Researcher: The target is a Chloroflexota nucleotidyl transferase of the AbiEii/AbiGii toxin family: MNRQRYRDFARSVIETLESLGFVYFIGGSFASMYYGEMRTTQDIDIAVVLPLEEANRFVQAFQAQGYYADLEAVVDALVYRQPFNIIDVESGFKADIFLVDPDEPTELERSAMARRRREMYDPDTGAATYLYAPEDVIIYKLKYYLSGRIDKHLRDIAAMLTVQGDDLDSEYIEQWAARIGATDLWHALVGEYHRRIRAQATPE

The starting design is a 74-residue minibinder: MNSGETPLERAKRKFRELADDFDKNMDKTVELAFAFLEAESEEEFKAAIAEVFDEDDDEVIFYLYELFYYYFTN

Predicted starting complex, target first:
Amino acid sequence: MNRQRYRDFARSVIETLESLGFVYFIGGSFASMYYGEMRTTQDIDIAVVLPLEEANRFVQAFQAQGYYADLEAVVDALVYRQPFNIIDVESGFKADIFLVDPDEPTELERSAMARRRREMYDPDTGAATYLYAPEDVIIYKLKYYLSGRIDKHLRDIAAMLTVQGDDLDSEYIEQWAARIGATDLWHALVGEYHRRIRAQATPE
Amino acid sequence: MNSGETPLERAKRKFRELADDFDKNMDKTVELAFAFLEAESEEEFKAAIAEVFDEDDDEVIFYLYELFYYYFTN
């Protein structure tokens, strides 16, 4: 089982980001597993504010950890506003870096950045990181699912609903679901969640 | 009856039909996502698949299980 190898990779990436001092917050599978149910994954999705003048320092920090990191890819990502990868070639694990433009963030990016949470992701060591809030993880996964096919995003949202339950700010998710065209999908998810909760509470 | 269709071909067709009309099949797809999370065994999830697809051929159900397992875990 590669769960410890993934944890070691994630910790190394997080510690590197902490040492660099960039504004960041982790989403995707890492965050959905923290707020939901554990599953196998090979990546960690990270939003980072990265000024052009810091690109070389960023790359060198990850190269010093033995990771594949390419300065040209990072500069291209800054210029063309596209994601880039940091890769542990031994394990095949990768960090997908998504840039947030500090001068022109989207409204969703601005909201997610303001709502980021400091969470203890490793209770054994007390290590903490910045995550998207659980509502924002759900909103981004709804966006991805609408653009694609049956995949892990739907399972991840279902898991987060099951684990977080009524602690989610459902009005916030409802408003963003409407803006991204996901109202029917969100209502289907919430409806099925409540159906299953009622069935568990009153077994026949 | 589709007498020339293998069980694998039938499973792929049924999976694709569910996926291609997302709006029509939203409730079924959501039901399967929750069933996948709650299943305590392969047999429990296969039972959910059999019900959603109204399918009684065990070989077709096995291939649908493998498709959903792949897509829900990757």
């Amino acid at each position: 089982m590669n769960r410890q190898r993934y944890r070691d990779f994630a910790r190394s990436v997080i510690e590197t980001l902490e040492s660099l001092g960039f504004v960041y917050f982790i989403g995707g599978s890492f965050a959905s597993m923290y707020y939901g149910e554990m599953r196998t994954t090979q990546d960690i999705d990270i939003a980072v504010v990265l000024p052009l003048e810091e690109a070389n320092r960023f790359v060198q920090a990850f190269q010093a950890q033995g990771y594949y990191a390419d300065l040209e890819a990072v500069v291209d990502a800054l210029v063309y506003r596209q994601p880039f990868n940091i890769i542990d070639v031994e394990s095949g694990f990768k960090a997908d870096i998504f840039l947030v433009d500090p001068d022109e963030p989207t409204e969703l990016e601005r909201s997610a950045m303001a709502r980021r949470r400091r969470e203890m992701y490793d209770p054994d060591t007390g290590a903490a990181t910045y995550l998207y809030a659980p509502e924002d993880v759900i909103i981004y996964k709804l966006k991805y699912y609408l653009s694609g096919r049956i995949d892990k995003h739907l399972r991840d949202i279902a898991a987060m609903l099951t684990v977080q339950g009524d602690d989610l700010d459902s009005e916030y998710i409802e408003q963003w679901a409407a803006r991204i065209g996901a109202t029917d999908l969100w209502h289907a998810l919430v409806g099925e969640y409540h159906r299953r909760i009622r069935a568990q509470a009153t077994p026949e | 009856m589709n007498s020339g269709e293998t069980p694998l071909e039938r499973a792929k067709r049924k999976f694709r039909e569910l996926a291609d009309d997302f709006d029509k099949n939203m409730d079924k797809t959501v039901e399967l996502a929750f069933a996948f999370l709650e299943a305590e065994s392969e047999e429990e999830f296969k039972a959910a698949i059999a019900e959603v697809f109204d399918e009684d051929d065990d070989e077709v159900i096995f291939y649908l299980y493998e498709l959903f397992y792949y897509y829900f875990t990757n």

Where does it sit?

Modeller: Its helix 2 lies across the target's Leu154, Ala158, Ala159, Leu185, Ala188 and Leu189, a nonpolar patch flanked by Arg155 and Arg196. Binder helices 1 and 4 meet the target around Ile150. Residues numbered above 74 always belong to the target. Every structure here, and every gain, loss or lack of change, is computed rather than measured.

Researcher: Phe34 rests against Ala158, Leu189, Glu192, Tyr193 and Arg196, and Phe68 against Ile150. What do F34Y and F68Q do?

Modeller: The mutant ranks far worse, with no reliable pose. Burying a hydroxyl at position 34 may be costly, but the polar Gln68 could also be responsible.

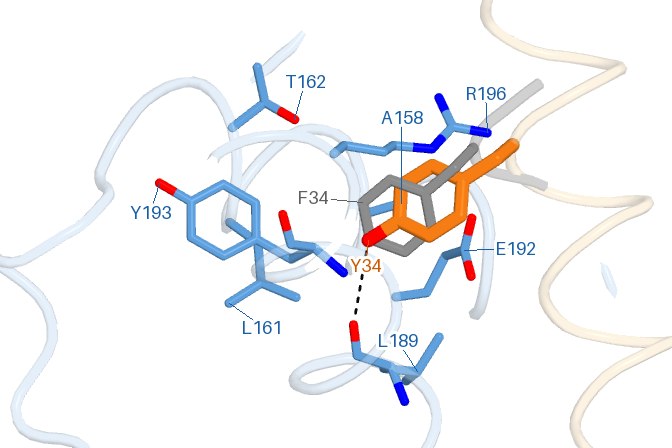
F34Y near the target's Ala158, Leu189 and Tyr193, with the old side chain gray, the new one orange and target residues blue. Each close-up shows one of several predicted models, with close polar atoms joined by dashes; a bond that most other predictions lack is treated as absent in the text.

Researcher: What about L37R, where the leucine touches Arg155, Ala158 and Ala159?

Modeller: It is predicted to diminish binding sharply, and the binder cannot be placed with confidence. A long, positive side chain probably suits neither the two alanines nor the neighbouring Arg155.

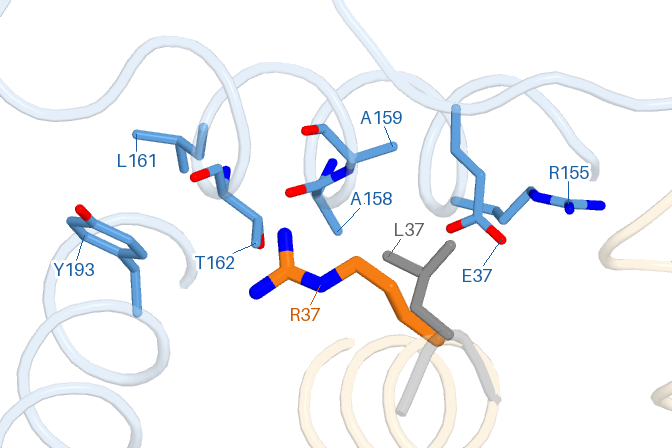
L37R laid onto the parent's pose, beside the target's Arg155, Ala158 and Ala159.

Researcher: Glu38 forms a salt bridge with Arg196 and a hydrogen bond with Gln200. Suppose E38R accompanies F34M, on the nonpolar patch?

Modeller: That pair underperforms badly in silico, leaving no dependable structure. Charge reversal beside Arg196 and loss of the aromatic ring are both plausible causes.

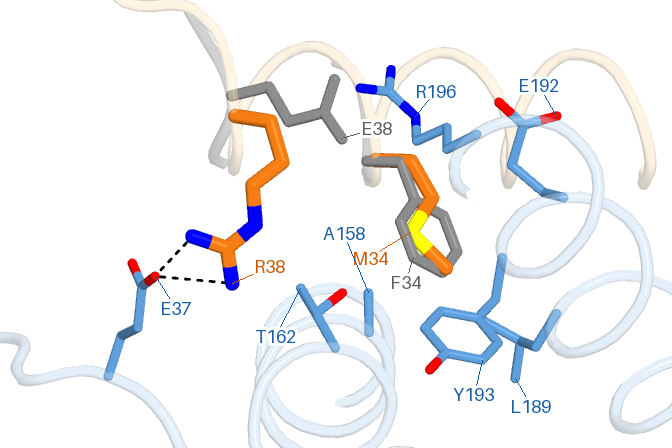
F34M and E38R with the target's Leu189, Tyr193 and Arg196.

Researcher: And L18M, L37E and E38D? Leu18 touches Ile150, while Leu37 and Glu38 reach Arg155 and Arg196, respectively.

Modeller: This ranks worse. The binder's Glu37 pairs with Arg155, but leaves Ala158 and approaches the target's own Glu37, a like charge. Asp38 keeps the salt bridge without reaching Gln200, and several contacts with Ile150 disappear, including position 18's. These costs may outweigh the new ion pair.

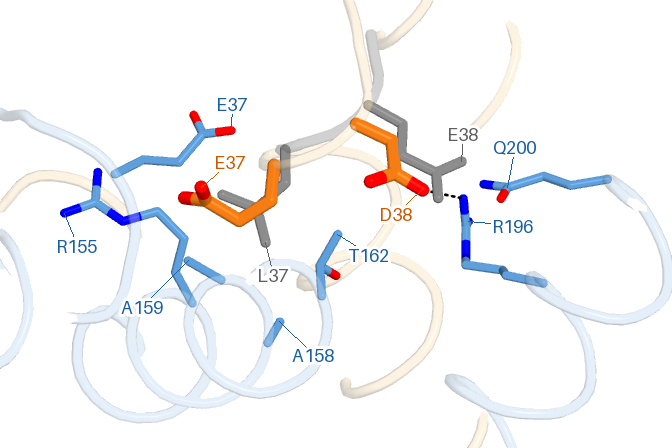
L37E and E38D among the target's Glu37, Arg155, Arg196 and Gln200.

Researcher: Ala19 touches Ile150, and the loop residue Phe22 meets Tyr145, Leu146 and Leu185. How do A19V and F22L fare with L37V, facing the alanines?

Modeller: They rank about level, so the parent sequence stays. Val19 has no stable contact, Leu22 retains only Tyr145, and Val37 keeps both alanines. Phe34 gains Leu161, perhaps offsetting the losses.

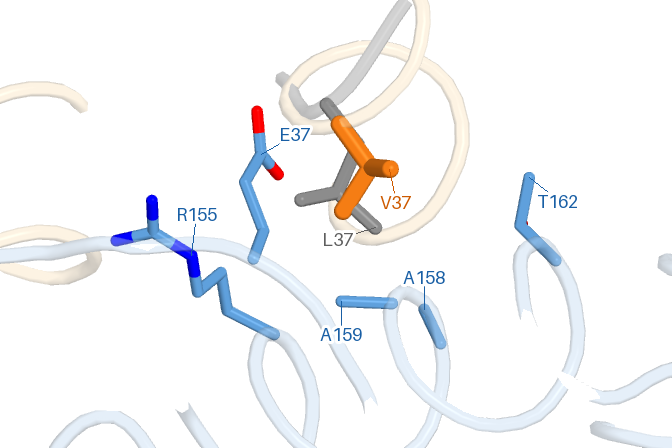
L37V beside the target's Arg155, Ala158 and Ala159.

Researcher: What of F15H with L37I, changing a helix 1 contact with Ile150 and that same leucine?

Modeller: Together they are predicted to boost binding, and both enter the parent sequence. Ile37 keeps the leucine's partners, while His15 only grazes Asp151. Several Ile150 contacts go, but Phe22 gains Arg149, Phe34 gains Leu161 and Tyr71 gains Asp151. The binder may settle more favorably, though neither mutation can be credited alone.

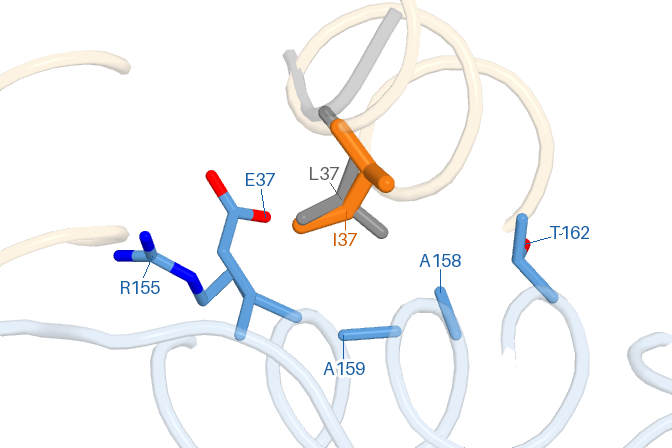
L37I with the target's Arg155, Ala158 and Ala159.

Researcher: Ile37 now lies against Arg155, Ala158 and Ala159. What does I37V do?

Modeller: It outperforms the parent sequence in silico and is carried forward. Valine reaches the same residues with one carbon fewer, although Glu31 loses its backbone hydrogen bond to Arg196. A compact nonpolar side chain seems to fit this spot more comfortably.

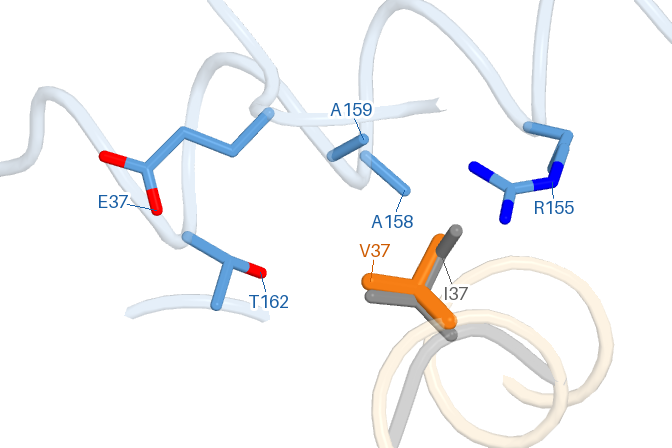
I37V facing the target's Arg155, Ala158 and Ala159.

Researcher: In helix 4, Tyr71 touches Asp151 and shares a backbone hydrogen bond with Lys152, which Thr73 brushes. What about Y71N and T73N?

Modeller: Predicted binding is essentially unchanged, and neither is kept. Asn71 preserves both interactions, suggesting the ring is dispensable. Asn73 adds a hydrogen bond to Arg155 without evident net benefit.

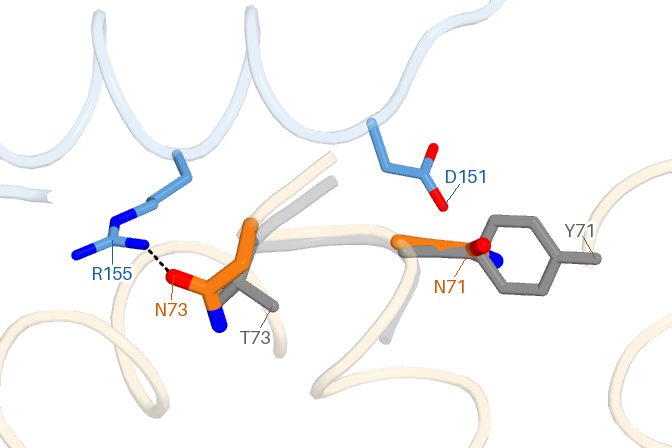
Y71N and T73N near the target's Asp151 and Arg155.

Researcher: Phe22 now meets Tyr145, Arg149 and Leu185, and Val30 sits on Ala188, Leu189 and Glu192. How do F22I and V30K compare?

Modeller: They rank far worse, without a trustworthy pose. Lysine probably pays heavily for burying its charge, despite Glu192 nearby, but Ile22 may contribute too.

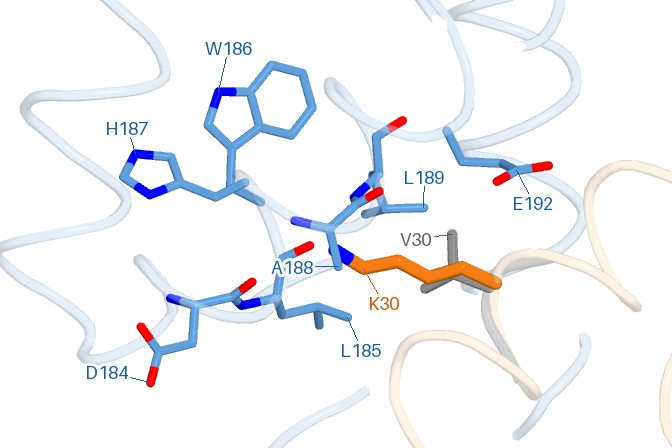
V30K laid onto the parent's pose, by the target's Ala188, Leu189 and Glu192.

Researcher: And N2K, at a loop residue with no lasting target contact?

Modeller: The ranking hardly moves, so Asn2 stays. Lysine also finds no steady partner, presumably being too far from the interface.

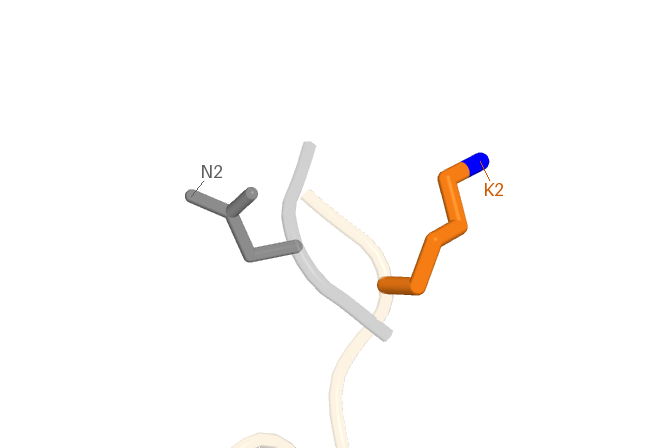
N2K, with no target residue close enough to draw.

Researcher: Phe36, in helix 2, leans on Arg155. What happens with F36Q?

Modeller: It underperforms in silico. Gln36 hydrogen-bonds to Arg155, and Glu31 regains its backbone bond to Arg196. A ring lying against the arginine is apparently worth more than these bonds, which must compete with water.

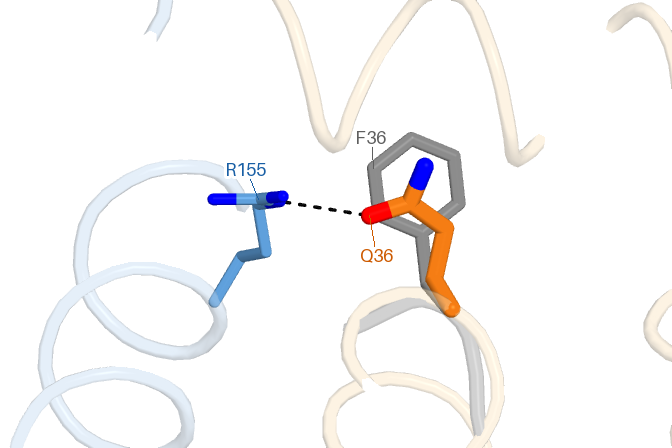
F36Q beside the target's Arg155.

Researcher: Ala33 touches Leu154, and Glu38 both rests against and pairs with Arg196. What do A33E and E38D give?

Modeller: They are predicted to diminish binding greatly. Glu33 still touches Leu154 and forms a salt bridge with Arg155, Asp38 keeps only its salt bridge, and Tyr71 loses Asp151 and Lys152. A larger, charged residue at 33 may displace the binder, though the shortened Asp38 could share the blame.

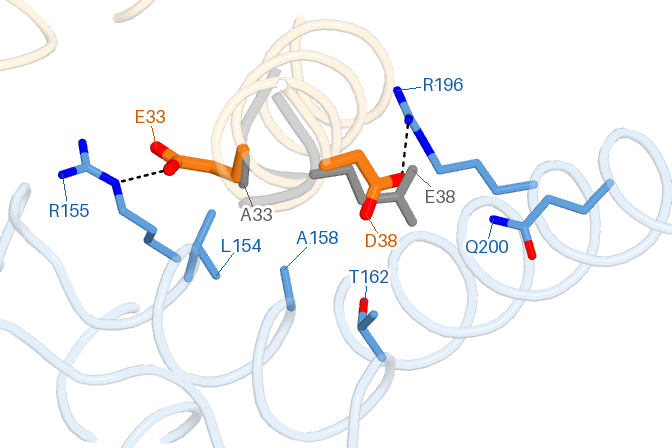
A33E and E38D with the target's Leu154, Arg155 and Arg196.

Researcher: Consider F22L, E31Q and A35S. Phe22 contacts Tyr145, Arg149 and Leu185, Glu31 touches Glu192, and Ala35 skims Arg196.

Modeller: This mutant ranks better and becomes the parent sequence. Leu22 keeps Tyr145 and Arg149. Gln31 stays against Glu192 and makes a backbone hydrogen bond to Arg196, which Ser35 also hydrogen-bonds. Ala19 gains a backbone bond to Arg149, while Tyr71 loses its bond to Lys152. Removing a negative charge beside Glu192 and engaging Arg196 may both help, but the contributions cannot be separated.

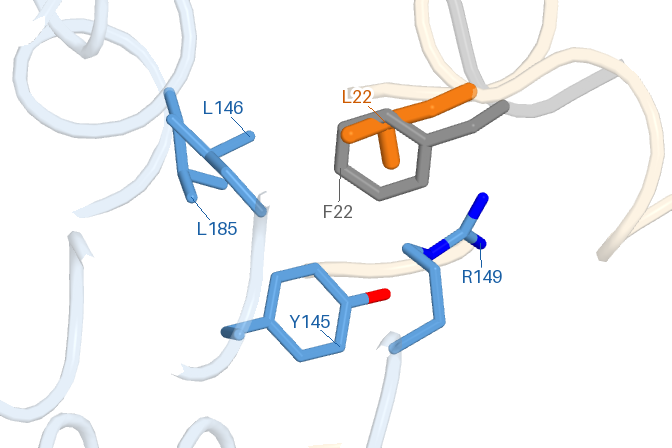
F22L among the target's Tyr145, Leu146, Arg149 and Leu185.

Researcher: Met26 lies on Asp184, Leu185 and Ala188. Phe72 touches Asp151 and Arg155, with a backbone hydrogen bond to the latter. What about M26D and F72L?

Modeller: They underperform by a wide margin in silico. Asp26 trades the methionine's packing for a salt bridge with Arg149, and Leu22 loses Tyr145. Leu72 keeps the backbone bond but no longer lies against Arg155. Lost packing at either position could explain it.

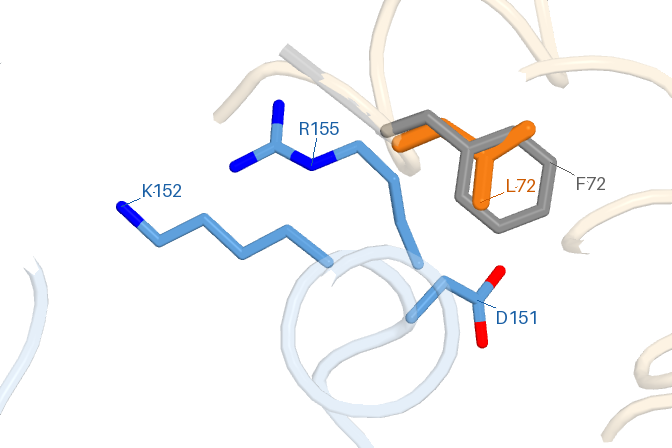
F72L near the target's Asp151, Lys152 and Arg155.

Researcher: How about F34D, E38I and F72V, replacing the ring on the nonpolar patch, the salt bridge to Arg196 and a ring against Arg155?

Modeller: That ranks far worse, and no convincing complex emerges. Aspartate on the nonpolar patch is a likely cause, although all three mutations remove interface chemistry.

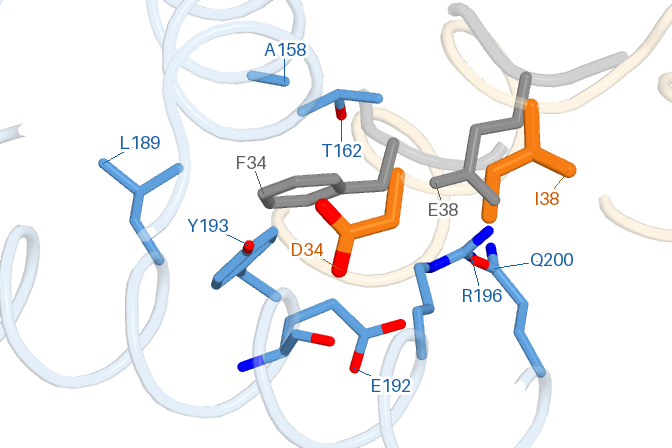
F34D and E38I laid onto the parent's pose, near the target's Leu189, Tyr193 and Arg196.

Researcher: What does F72N do alone, where phenylalanine meets Asp151 and Arg155?

Modeller: It is predicted to diminish binding. Asn72 touches both, plus Lys152, but loses the backbone bond to Arg155. His15 and Phe68 gain contacts with Asp151, while Gln31 leaves Glu192. The ring may supply packing and backbone positioning that asparagine cannot.

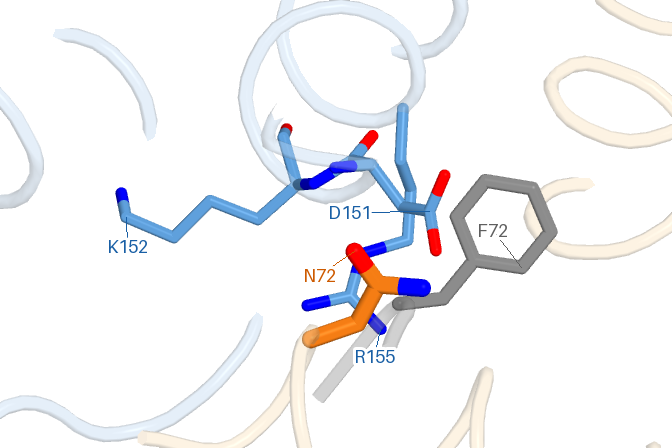
F72N with the target's Asp151, Lys152 and Arg155.

Researcher: Which design is best overall?

Modeller: The one carrying F15H, F22L, E31Q, A35S and L37V, which ranks far better than the start and has a confidently predicted interface: MNSGETPLERAKRKHRELADDLDKNMDKTVQLAFSFVEAESEEEFKAAIAEVFDEDDDEVIFYLYELFYYYFTN

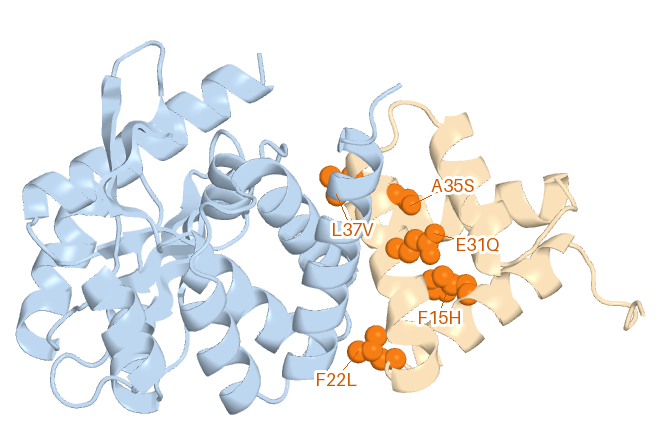
The final complex, with the target pale blue, the binder pale orange and side chains that differ from the start as orange spheres.

Researcher: So what does this target want from a binder?

Modeller: The predictions favor a nonpolar face on helix 2: Met26, Val30, a small Ala33, Phe34 against Leu189 and Tyr193, and a compact Val37 over Ala158 and Ala159. They also favor aromatic rings at 36 and 72 against Arg155, and a polar edge of Gln31, Ser35 and Glu38 around Arg196. Leucine suffices at 22, while 2, 71 and 73 appear tolerant. The evidence is cleanest at 36, 37 and 72, where mutations are isolated.

They argue against putting charge on the nonpolar face, and against exchanging close packing for a new hydrogen bond or salt bridge.